Side-chain substitutions in a minibinder against a bacterial polysaccharide export protein

The starting design was a helical minibinder of 94 residues, modelled against two parts of a bacterial polysaccharide export protein: a leucine-rich helix near the amino terminus and a patch of strands and loops toward the other end of the chain.

Target sequence: MSRNAARLLIVLTLLTAATGARAQRSGDRRRDAAPAPPPAAVPAAAPAPGVEPYRIGPEDLLDISVWNNDAVSRVVPVRPDGRISLPLVPDMQAAGLTPVELRDALRRSLTAYITSPEVSVVVKEVHSFKVSVLGEVKLPGRYELKSRATILDAIAMAGGFNEFAARARIVVLRQSGAGVQRLPFNYSDFVTRNQAQEGTLLRPNDIVIVP

Starting binder sequence: SSFLLIIANEIFQENVDEKFDKVRADAQKEFLELFKKGKLTDKAVKKLARKFRRDMKKALKDIKKENPDDPEKVENAEILLYLIDYELSEIINS

A model of the two together, with the target as the first chain:
């Protein structure tokens, strides 16, 4: 069976699960998005002014340096499973961590082999920040973004709105723990009122739908 | 990228309009007939994908027309169609 035949079969089969299975209705999805998860421990202070730190993701290229130890220092990609491999650290979770968190994890792991390891983690190339822009745009597709990207940046990369776009009814689909959150975005309000909206700043794997 | 379809399945476990299900079922039947006859060529698959995309877009128009007072149902159908349309376009244009 050809690749395209397998793709089409997958679409028809998954759509069966989404459309025709008499699965339990969840018509009361008035879900307020689940509140942000409770702060895990009492955070000591949230000194950040609302800017979230960068979190490493799959395909990112990391420059990991250990002071005075070239044998362990490597530029490594984050694997599709979110893990990295180094000499003496063959399989470590990196995706989801900040560079500081990964540094600390590497330091702890390397202590068994190196006295007082001084570790530096630098994201050399960002490849994990990808979003999809679909619907009434000129070039629907998947786009690789730099850190701190807005929905307008993504739409611009997709060539902008086409003539059929319903600019007031844009929706960002975002993964949220166990499910997917819908974030409405009104372009007209953004342009005329400059109001921040929850979906204005994009996150990795966001899907922008322009009806 | 099947992840778009996984996301569609996660968001649209709600009652999806019967018109979409009929279009899907007819396309699946046609797919299986081509497979049984050994005629599931790349050209036939692309032709079926184009027909399916067209039929889904037509079904969406009917859903909008028949449900003017249910914007949530229309929005769900629109989102589902755009997710599926992207996957179909990758097949058609490959």
């Amino acid at each position: 069976m050809s690749r395209n035949a397998a793709r089409l079969l997958i679409v028809l089969t998954l759509l069966t699960a989404a459309t025709g299975a008499r699965a339990q209705r969840s018509g009361d999805r008035r879900r307020d998005a689940a509140p942000a998860p409770p702060p895990a421990a009492v955070p000591a202070a949230a000194p950040a002014p609302g800017v979230e730190p960068y979190r490493i993701g799959p395909e990112d290229l990391l420059d990991i340096s250990v002071w005075n130890n070239d044998a362990v220092s490597r530029v490594v990609p984050v694997r599709p499973d979110g893990r990295i491999s180094l000499p003496l650290v063959p399989d470590m979770q990196a995706a989801g961590l900040t560079p500081v968190e990964l540094r600390d994890a590497l330091r702890r792991s390397l202590t068994a082999y190196i006295t007082s390891p001084e570790v530096s983690v630098v994201v050399k190339e960002v490849h994990s920040f990808k979003v999809s822009v679909l619907g009434e745009v000129k070039l629907p597709g998947r786009y690789e973004l730099k850190s701190r990207a807005t929905i307008l940046d993504a739409i611009a990369m997709a060539g902008g709105f086409n003539e059929f776009a319903a600019r007031a009814r844009i929706v960002v689909l975002r993964q949220s723990g166990a499910g997917v959150q819908r974030l409405p975005f009104n372009y007209s309000d953004f342009v005329t009122r400059n109001q921040a909206q929850e979906g204005t700043l994009l996150r990795p794997n966001d899907i922008v739908i322009v009806p | 990228s099947s992840f778009l379809l996984i996301i569609a399945n996660e968001i649209f476990q709600e009652n999806v309009d019967e018109k979409f299900d009929k279009v899907r079922a007819d396309a699946q039947k046609e797919f299986l007939e081509l497979f049984k006859k050994g005629k599931l060529t790349d050209k036939a698959v692309k032709k079926l994908a184009r027909k399916f995309r067209r039929d889904m877009k037509k079904a969406l128009k009917d859903i909008k027309k028949e449900n003017p007072d249910d914007p949530e149902k229309v929005e769900n159908a629109e989102i589902l169609l755009y997710l599926i349309d992207y996957e179909l376009s990758e097949i058609i244009n490959s």

Binder residues Phe31, Val45, Leu48 and Phe52 lay along the target helix, around its Leu8 and Leu12. On the strand patch, the binder's Phe3, Leu4, Ile7 and Leu83 gathered at target Ile207, with binder Ile79, Tyr82 and Tyr86 covering more of the surface. All structures and outcomes here were computed rather than measured, with each effect judged by comparing predicted interfaces. Every design was built on the best one so far, called the template.

The first design changed isoleucine 11 to phenylalanine, glutamine 28 to methionine and tyrosine 82 to lysine, and its predicted binding was weaker. Phe11 reached target Leu173, Val180 and Arg182, Met28 lay against target Leu9 and Leu12, and Lys82 replaced a hydrogen bond to target Glu136 with a salt bridge. These plausible contacts did not explain the loss. A charge beside nonpolar target Ile209 may have been costly, but the lysine was not tested alone.

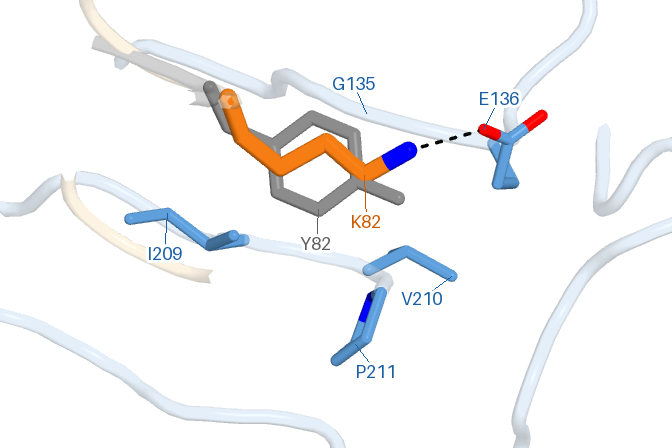
Tyrosine 82 to lysine near target Glu136 and Ile209, with the old side chain gray, the new one orange and target residues blue. Each close-up shows one of several predicted models, with close polar atoms joined by dashes; a bond that most other predictions lack is treated as absent in the text.

Changing phenylalanine 3 to tryptophan, in the first helix, left predicted binding about the same. The larger ring stayed on target Ile207 and extended to Asn205 without evident benefit, so the starting design remained the template.

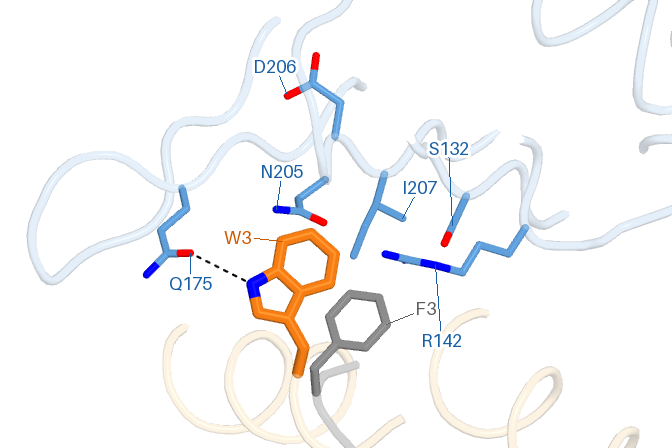
Phenylalanine 3 to tryptophan, beside target Asn205 and Ile207.

The next design combined glutamate 14 to tyrosine, leucine 40 to phenylalanine and tyrosine 82 to phenylalanine. It was strongly disfavored by the calculation. In the template, Glu14 had no steady partner, Leu40 touched target Met1 and Ala5 from a loop, and Tyr82 hydrogen-bonded to target Glu136. Phenylalanine lacks tyrosine's hydroxyl, but the new binder could not be placed reliably, and the blame could not be assigned to any one substitution.

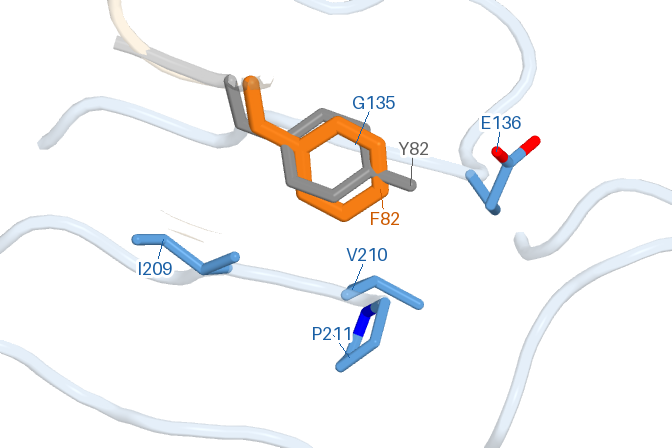
Tyrosine 82 to phenylalanine, with target Gly135, Glu136, Ile209 and Pro211.

Isoleucine 11 to methionine, glutamine 13 to proline and proline 71 to glutamate together came out level with the template. Where Ile11 had only grazed target Arg182, Met11 rested on that residue and on Leu173 and Val180. Binder position 13 stayed at the fringe and position 71 had no stable contact either way. None of the three was kept.

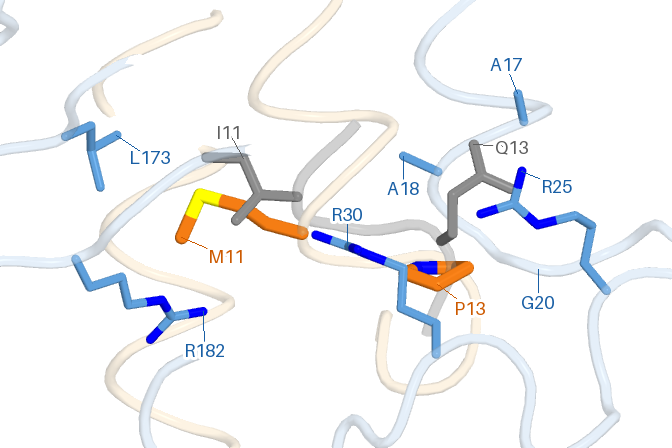
Isoleucine 11 to methionine and glutamine 13 to proline, with target Ala17, Ala18, Leu173 and Arg182.

A design with leucine 5 to phenylalanine, arginine 24 to proline and tyrosine 86 to arginine was a far poorer predicted binder. Leu5 had covered target Val11, Arg24 had lain along target Leu12, Leu15 and Thr16, and Tyr86 had met target Leu134 and Gly141. No dependable arrangement emerged afterward. Proline may have disrupted the binder's second helix, although either of the other substitutions could also have done harm.

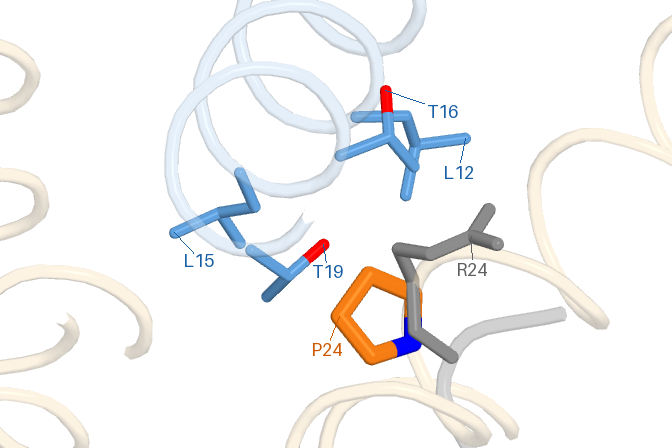
Arginine 24 to proline, near target Leu12, Leu15 and Thr16.

Phenylalanine 12 to methionine, leucine 40 to phenylalanine and isoleucine 91 to aspartate were jointly predicted to diminish binding. Met12 gained a contact with target Leu15, but Phe40 only brushed target Ala5. Ile91 had nestled against target Asn4, Arg7 and Leu8, whereas Asp91 hardly reached them, and binder Ser94 lost its hydrogen bond to Asn4. A looser hold on the start of the target helix seemed the likely cause.

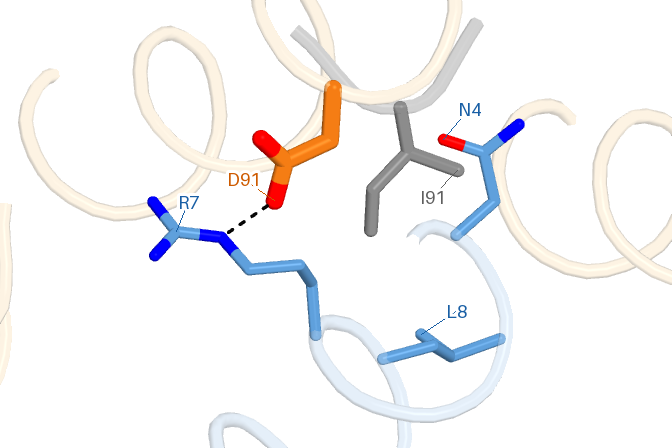
Isoleucine 91 to aspartate, facing target Asn4, Arg7 and Leu8.

With isoleucine 79 to leucine alone, predicted binding was much weaker. Ile79, in the fourth helix, had sat against target Leu173 and Arg182, and the leucine version gave no trustworthy complex. The two side chains share size and hydrophobicity but branch at different carbons, which suggested that this site was sensitive to shape.

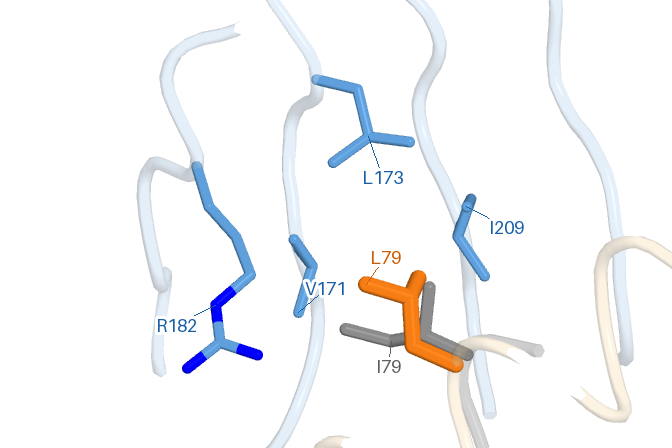
Isoleucine 79 to leucine, among target Val171, Leu173, Arg182 and Ile209.

Tyrosine 82 to isoleucine, one helical turn along, was predicted to boost binding greatly. The tyrosine had contacted target Gly135, Ile209 and Pro211 and hydrogen-bonded to Glu136. Isoleucine kept Gly135 and Ile209, gave up the other partners and reached target Leu134. A compact hydrocarbon apparently suited this nonpolar patch well enough to outweigh the lost hydrogen bond. This design became the template.

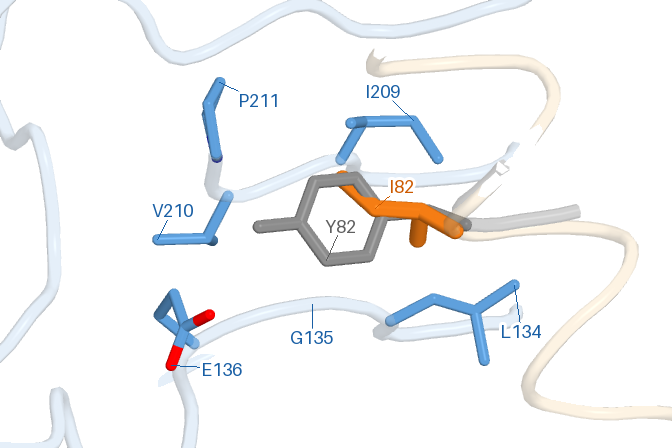
Tyrosine 82 to isoleucine, with target Leu134, Gly135, Glu136 and Ile209.

On that background, aspartate 21 to glutamate made no appreciable difference to the prediction. The substitution lengthened a side chain in the second helix while preserving its charge, and both versions merely skimmed target Leu15.

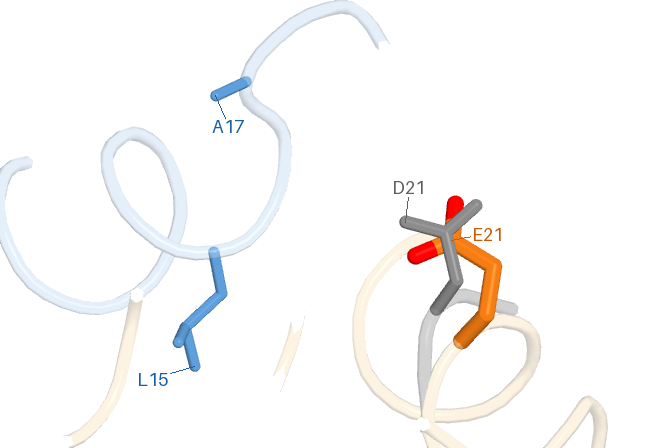
Aspartate 21 to glutamate, near target Leu15 and Ala17.

Phenylalanine 12 to tyrosine was also neutral in the calculation. In this template Phe12 lay against target Leu15, Thr16 and Ala17, while Tyr12 retained only Leu15, so the other contacts may have mattered little. The template stayed as it was.

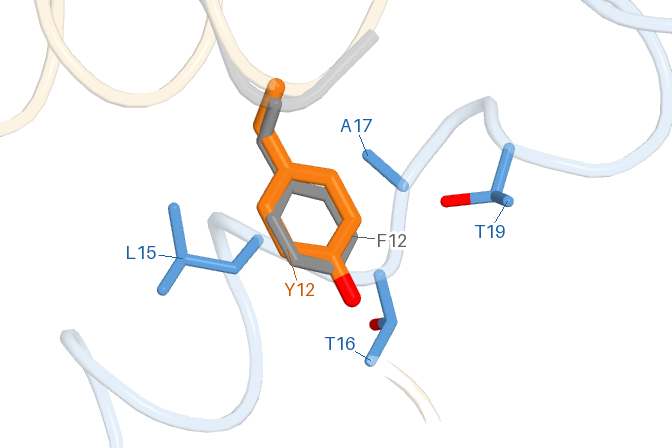
Phenylalanine 12 to tyrosine, beside target Leu15, Thr16 and Ala17.

The design carrying isoleucine 82 to aspartate came out far behind in the prediction. Ile82 had fitted against target Leu134, Gly135 and Ile209, and with aspartate the binder found no convincing position. Stripping water from a carboxylate is costly when a nonpolar surface offers nothing in exchange, which probably accounted for the drop.

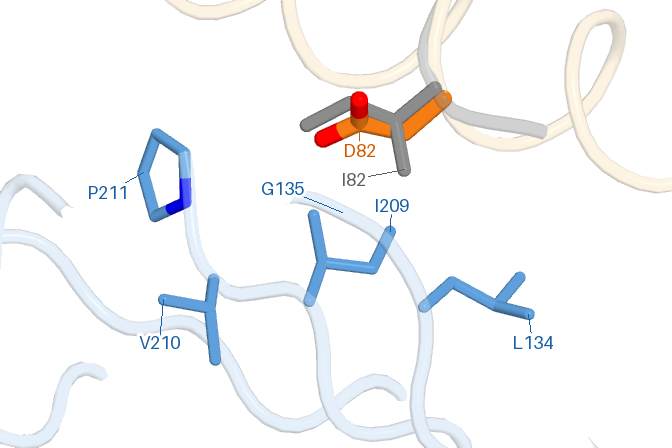
Isoleucine 82 to aspartate, with target Leu134, Gly135 and Ile209.

Leucine 5 to glycine, isoleucine 11 to leucine and glutamine 13 to proline, all in the first helix, left predicted binding essentially unchanged. Gly5 surrendered most of the leucine's contact with target Val11 and Leu14, while binder Leu4 moved from target Leu134 and Ile207 onto Leu14, perhaps compensating. Binder positions 11 and 13 had little contact before or after. These substitutions were not carried forward.

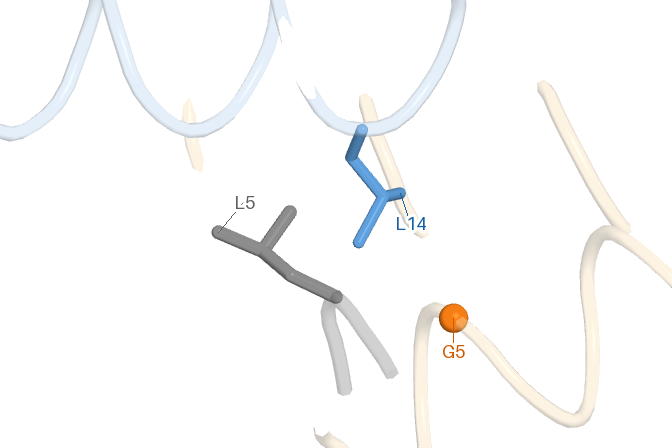
Leucine 5 to glycine near target Leu14, with the old binder laid onto the new pose.

Phenylalanine 3 to tyrosine, valine 16 to proline and aspartate 21 to glutamate together gave a better predicted binder. Tyr3 lost touch with target Gln175 but stayed on Asn205 and Ile207, adding a hydrogen bond to the Asn205 backbone. In the binder's loop, Pro16 met target Ala17 and Arg22, where valine had lacked a steady partner. Glu21 reached target Thr16, and binder Gln13 and Arg24 gained hydrogen bonds to the target backbone. Since Glu21 alone had been neutral, the tyrosine, the proline or the combination presumably mattered. All three joined Ile82 in the template.

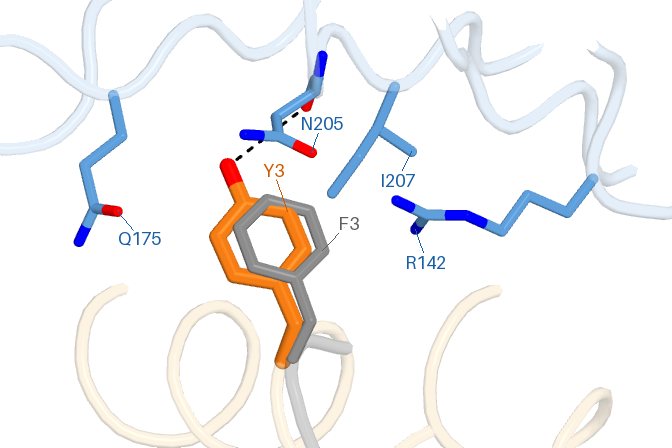
Phenylalanine 3 to tyrosine, with target Gln175, Asn205 and Ile207.

Next came isoleucine 7 to proline, phenylalanine 31 to glycine and isoleucine 82 to valine, a set disfavored by the calculation. Pro7 held on to target Ile207 but lost Gln175 and Val180. Phe31 had spanned target Ala5, Leu8, Leu9 and Leu12, and glycine kept none of those contacts. Val82 had the same partners as isoleucine, so suspicion fell on the proline and glycine, both of which also tend to destabilize helices.

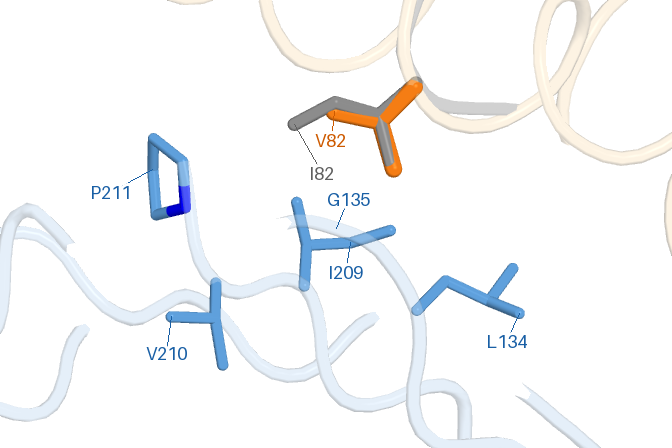
Isoleucine 82 to valine, against target Leu134, Gly135 and Ile209.

With valine 45 to aspartate, glutamate 78 to tyrosine and leucine 88 to threonine, predicted binding was weaker than the template's. Asp45, in the third helix, formed hydrogen bonds to target Ser2 and the Ala5 backbone but lost the valine's packing against Asn4 and Leu8. Tyr78 traded a salt bridge with target Arg169 for contact with Pro211, and binder position 88 remained marginal. The new hydrogen bonds apparently did not repay these losses, though the separate effects were unresolved.

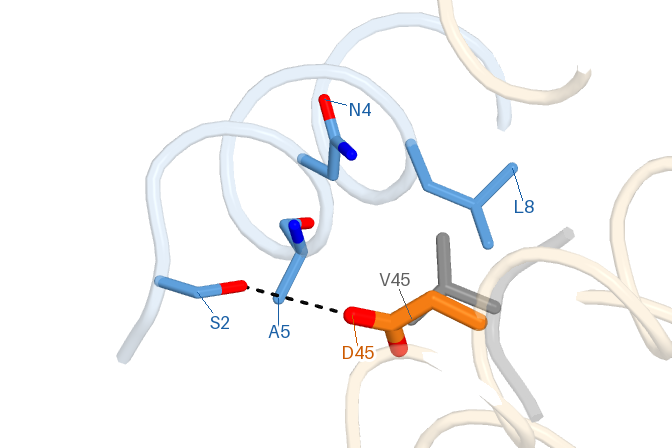
Valine 45 to aspartate, near target Ser2, Asn4, Ala5 and Leu8.

Leucine 80 to isoleucine came out about even in the prediction and was not adopted. Both side chains rested on target Leu15. Unlike its neighbor at 79, this binder position seemed indifferent to where the side chain branched.

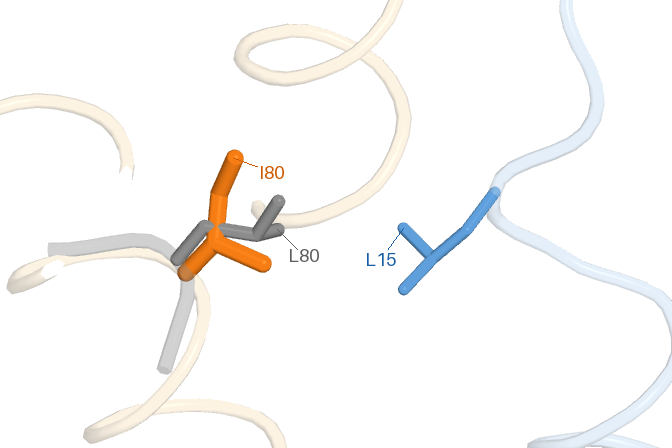
Leucine 80 to isoleucine, beside target Leu15.

Alanine 27 to valine, in the second helix, likewise left predicted binding where it was. Either residue touched target Leu12. Binder Phe52 and Met56 gained contacts with the target helix while binder Arg24 and Ala49 lost some, and these shifts may have offset one another.

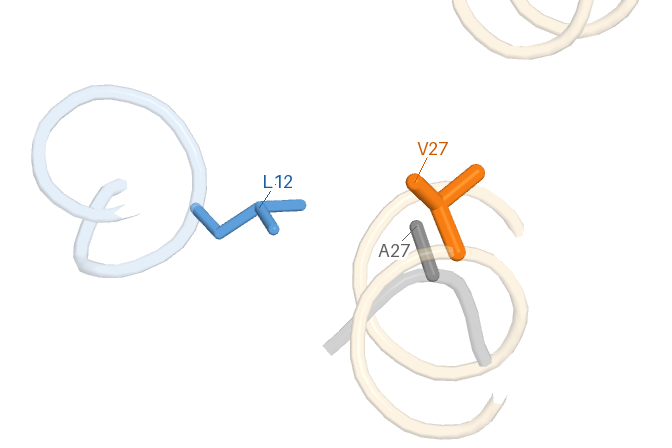
Alanine 27 to valine, beside target Leu12.

The best design overall therefore carried tyrosine 82 to isoleucine, phenylalanine 3 to tyrosine, valine 16 to proline and aspartate 21 to glutamate. Its interface was modelled with confidence, and its predicted binding was far stronger than that of the starting design.

Final binder sequence: SSYLLIIANEIFQENPDEKFEKVRADAQKEFLELFKKGKLTDKAVKKLARKFRRDMKKALKDIKKENPDDPEKVENAEILLILIDYELSEIINS

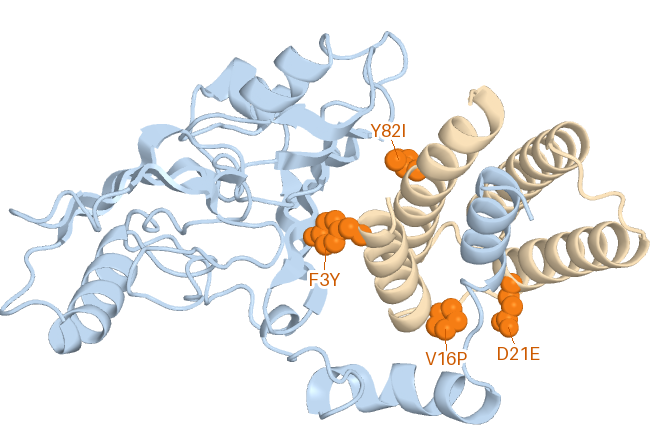
The whole final complex, with the target pale blue, the binder pale orange and side chains that differ from the start as orange spheres.

On the target's strand patch, the predictions favored closely fitting hydrophobic side chains. The clearest cases were isoleucine at binder position 82, against target Leu134, Gly135 and Ile209, and isoleucine rather than leucine at 79, against target Leu173. Binder Ile7, Leu83 and Tyr86 extended that surface. Tyr3, Pro16 and Glu21 were favored as a group, bringing a hydrogen bond to the target backbone and contacts with the loop after the target helix.

Along that helix, the favored designs kept the binder's aromatic Phe31 and aliphatic Val45 and Ile91 around target Leu8, with binder Arg24 near its end. They also kept binder Glu78 paired with target Arg169. The evidence for these positions came only from combined substitutions. The predictions argued most directly against aspartate at 82 and leucine at 79, and more tentatively against aspartate at 45 or 91, glycine at 31 and proline at 7 or 24. Extra contact, as with tryptophan at 3, was not enough by itself: the calculation appeared to favor a side chain whose shape and polarity matched the surface beneath it.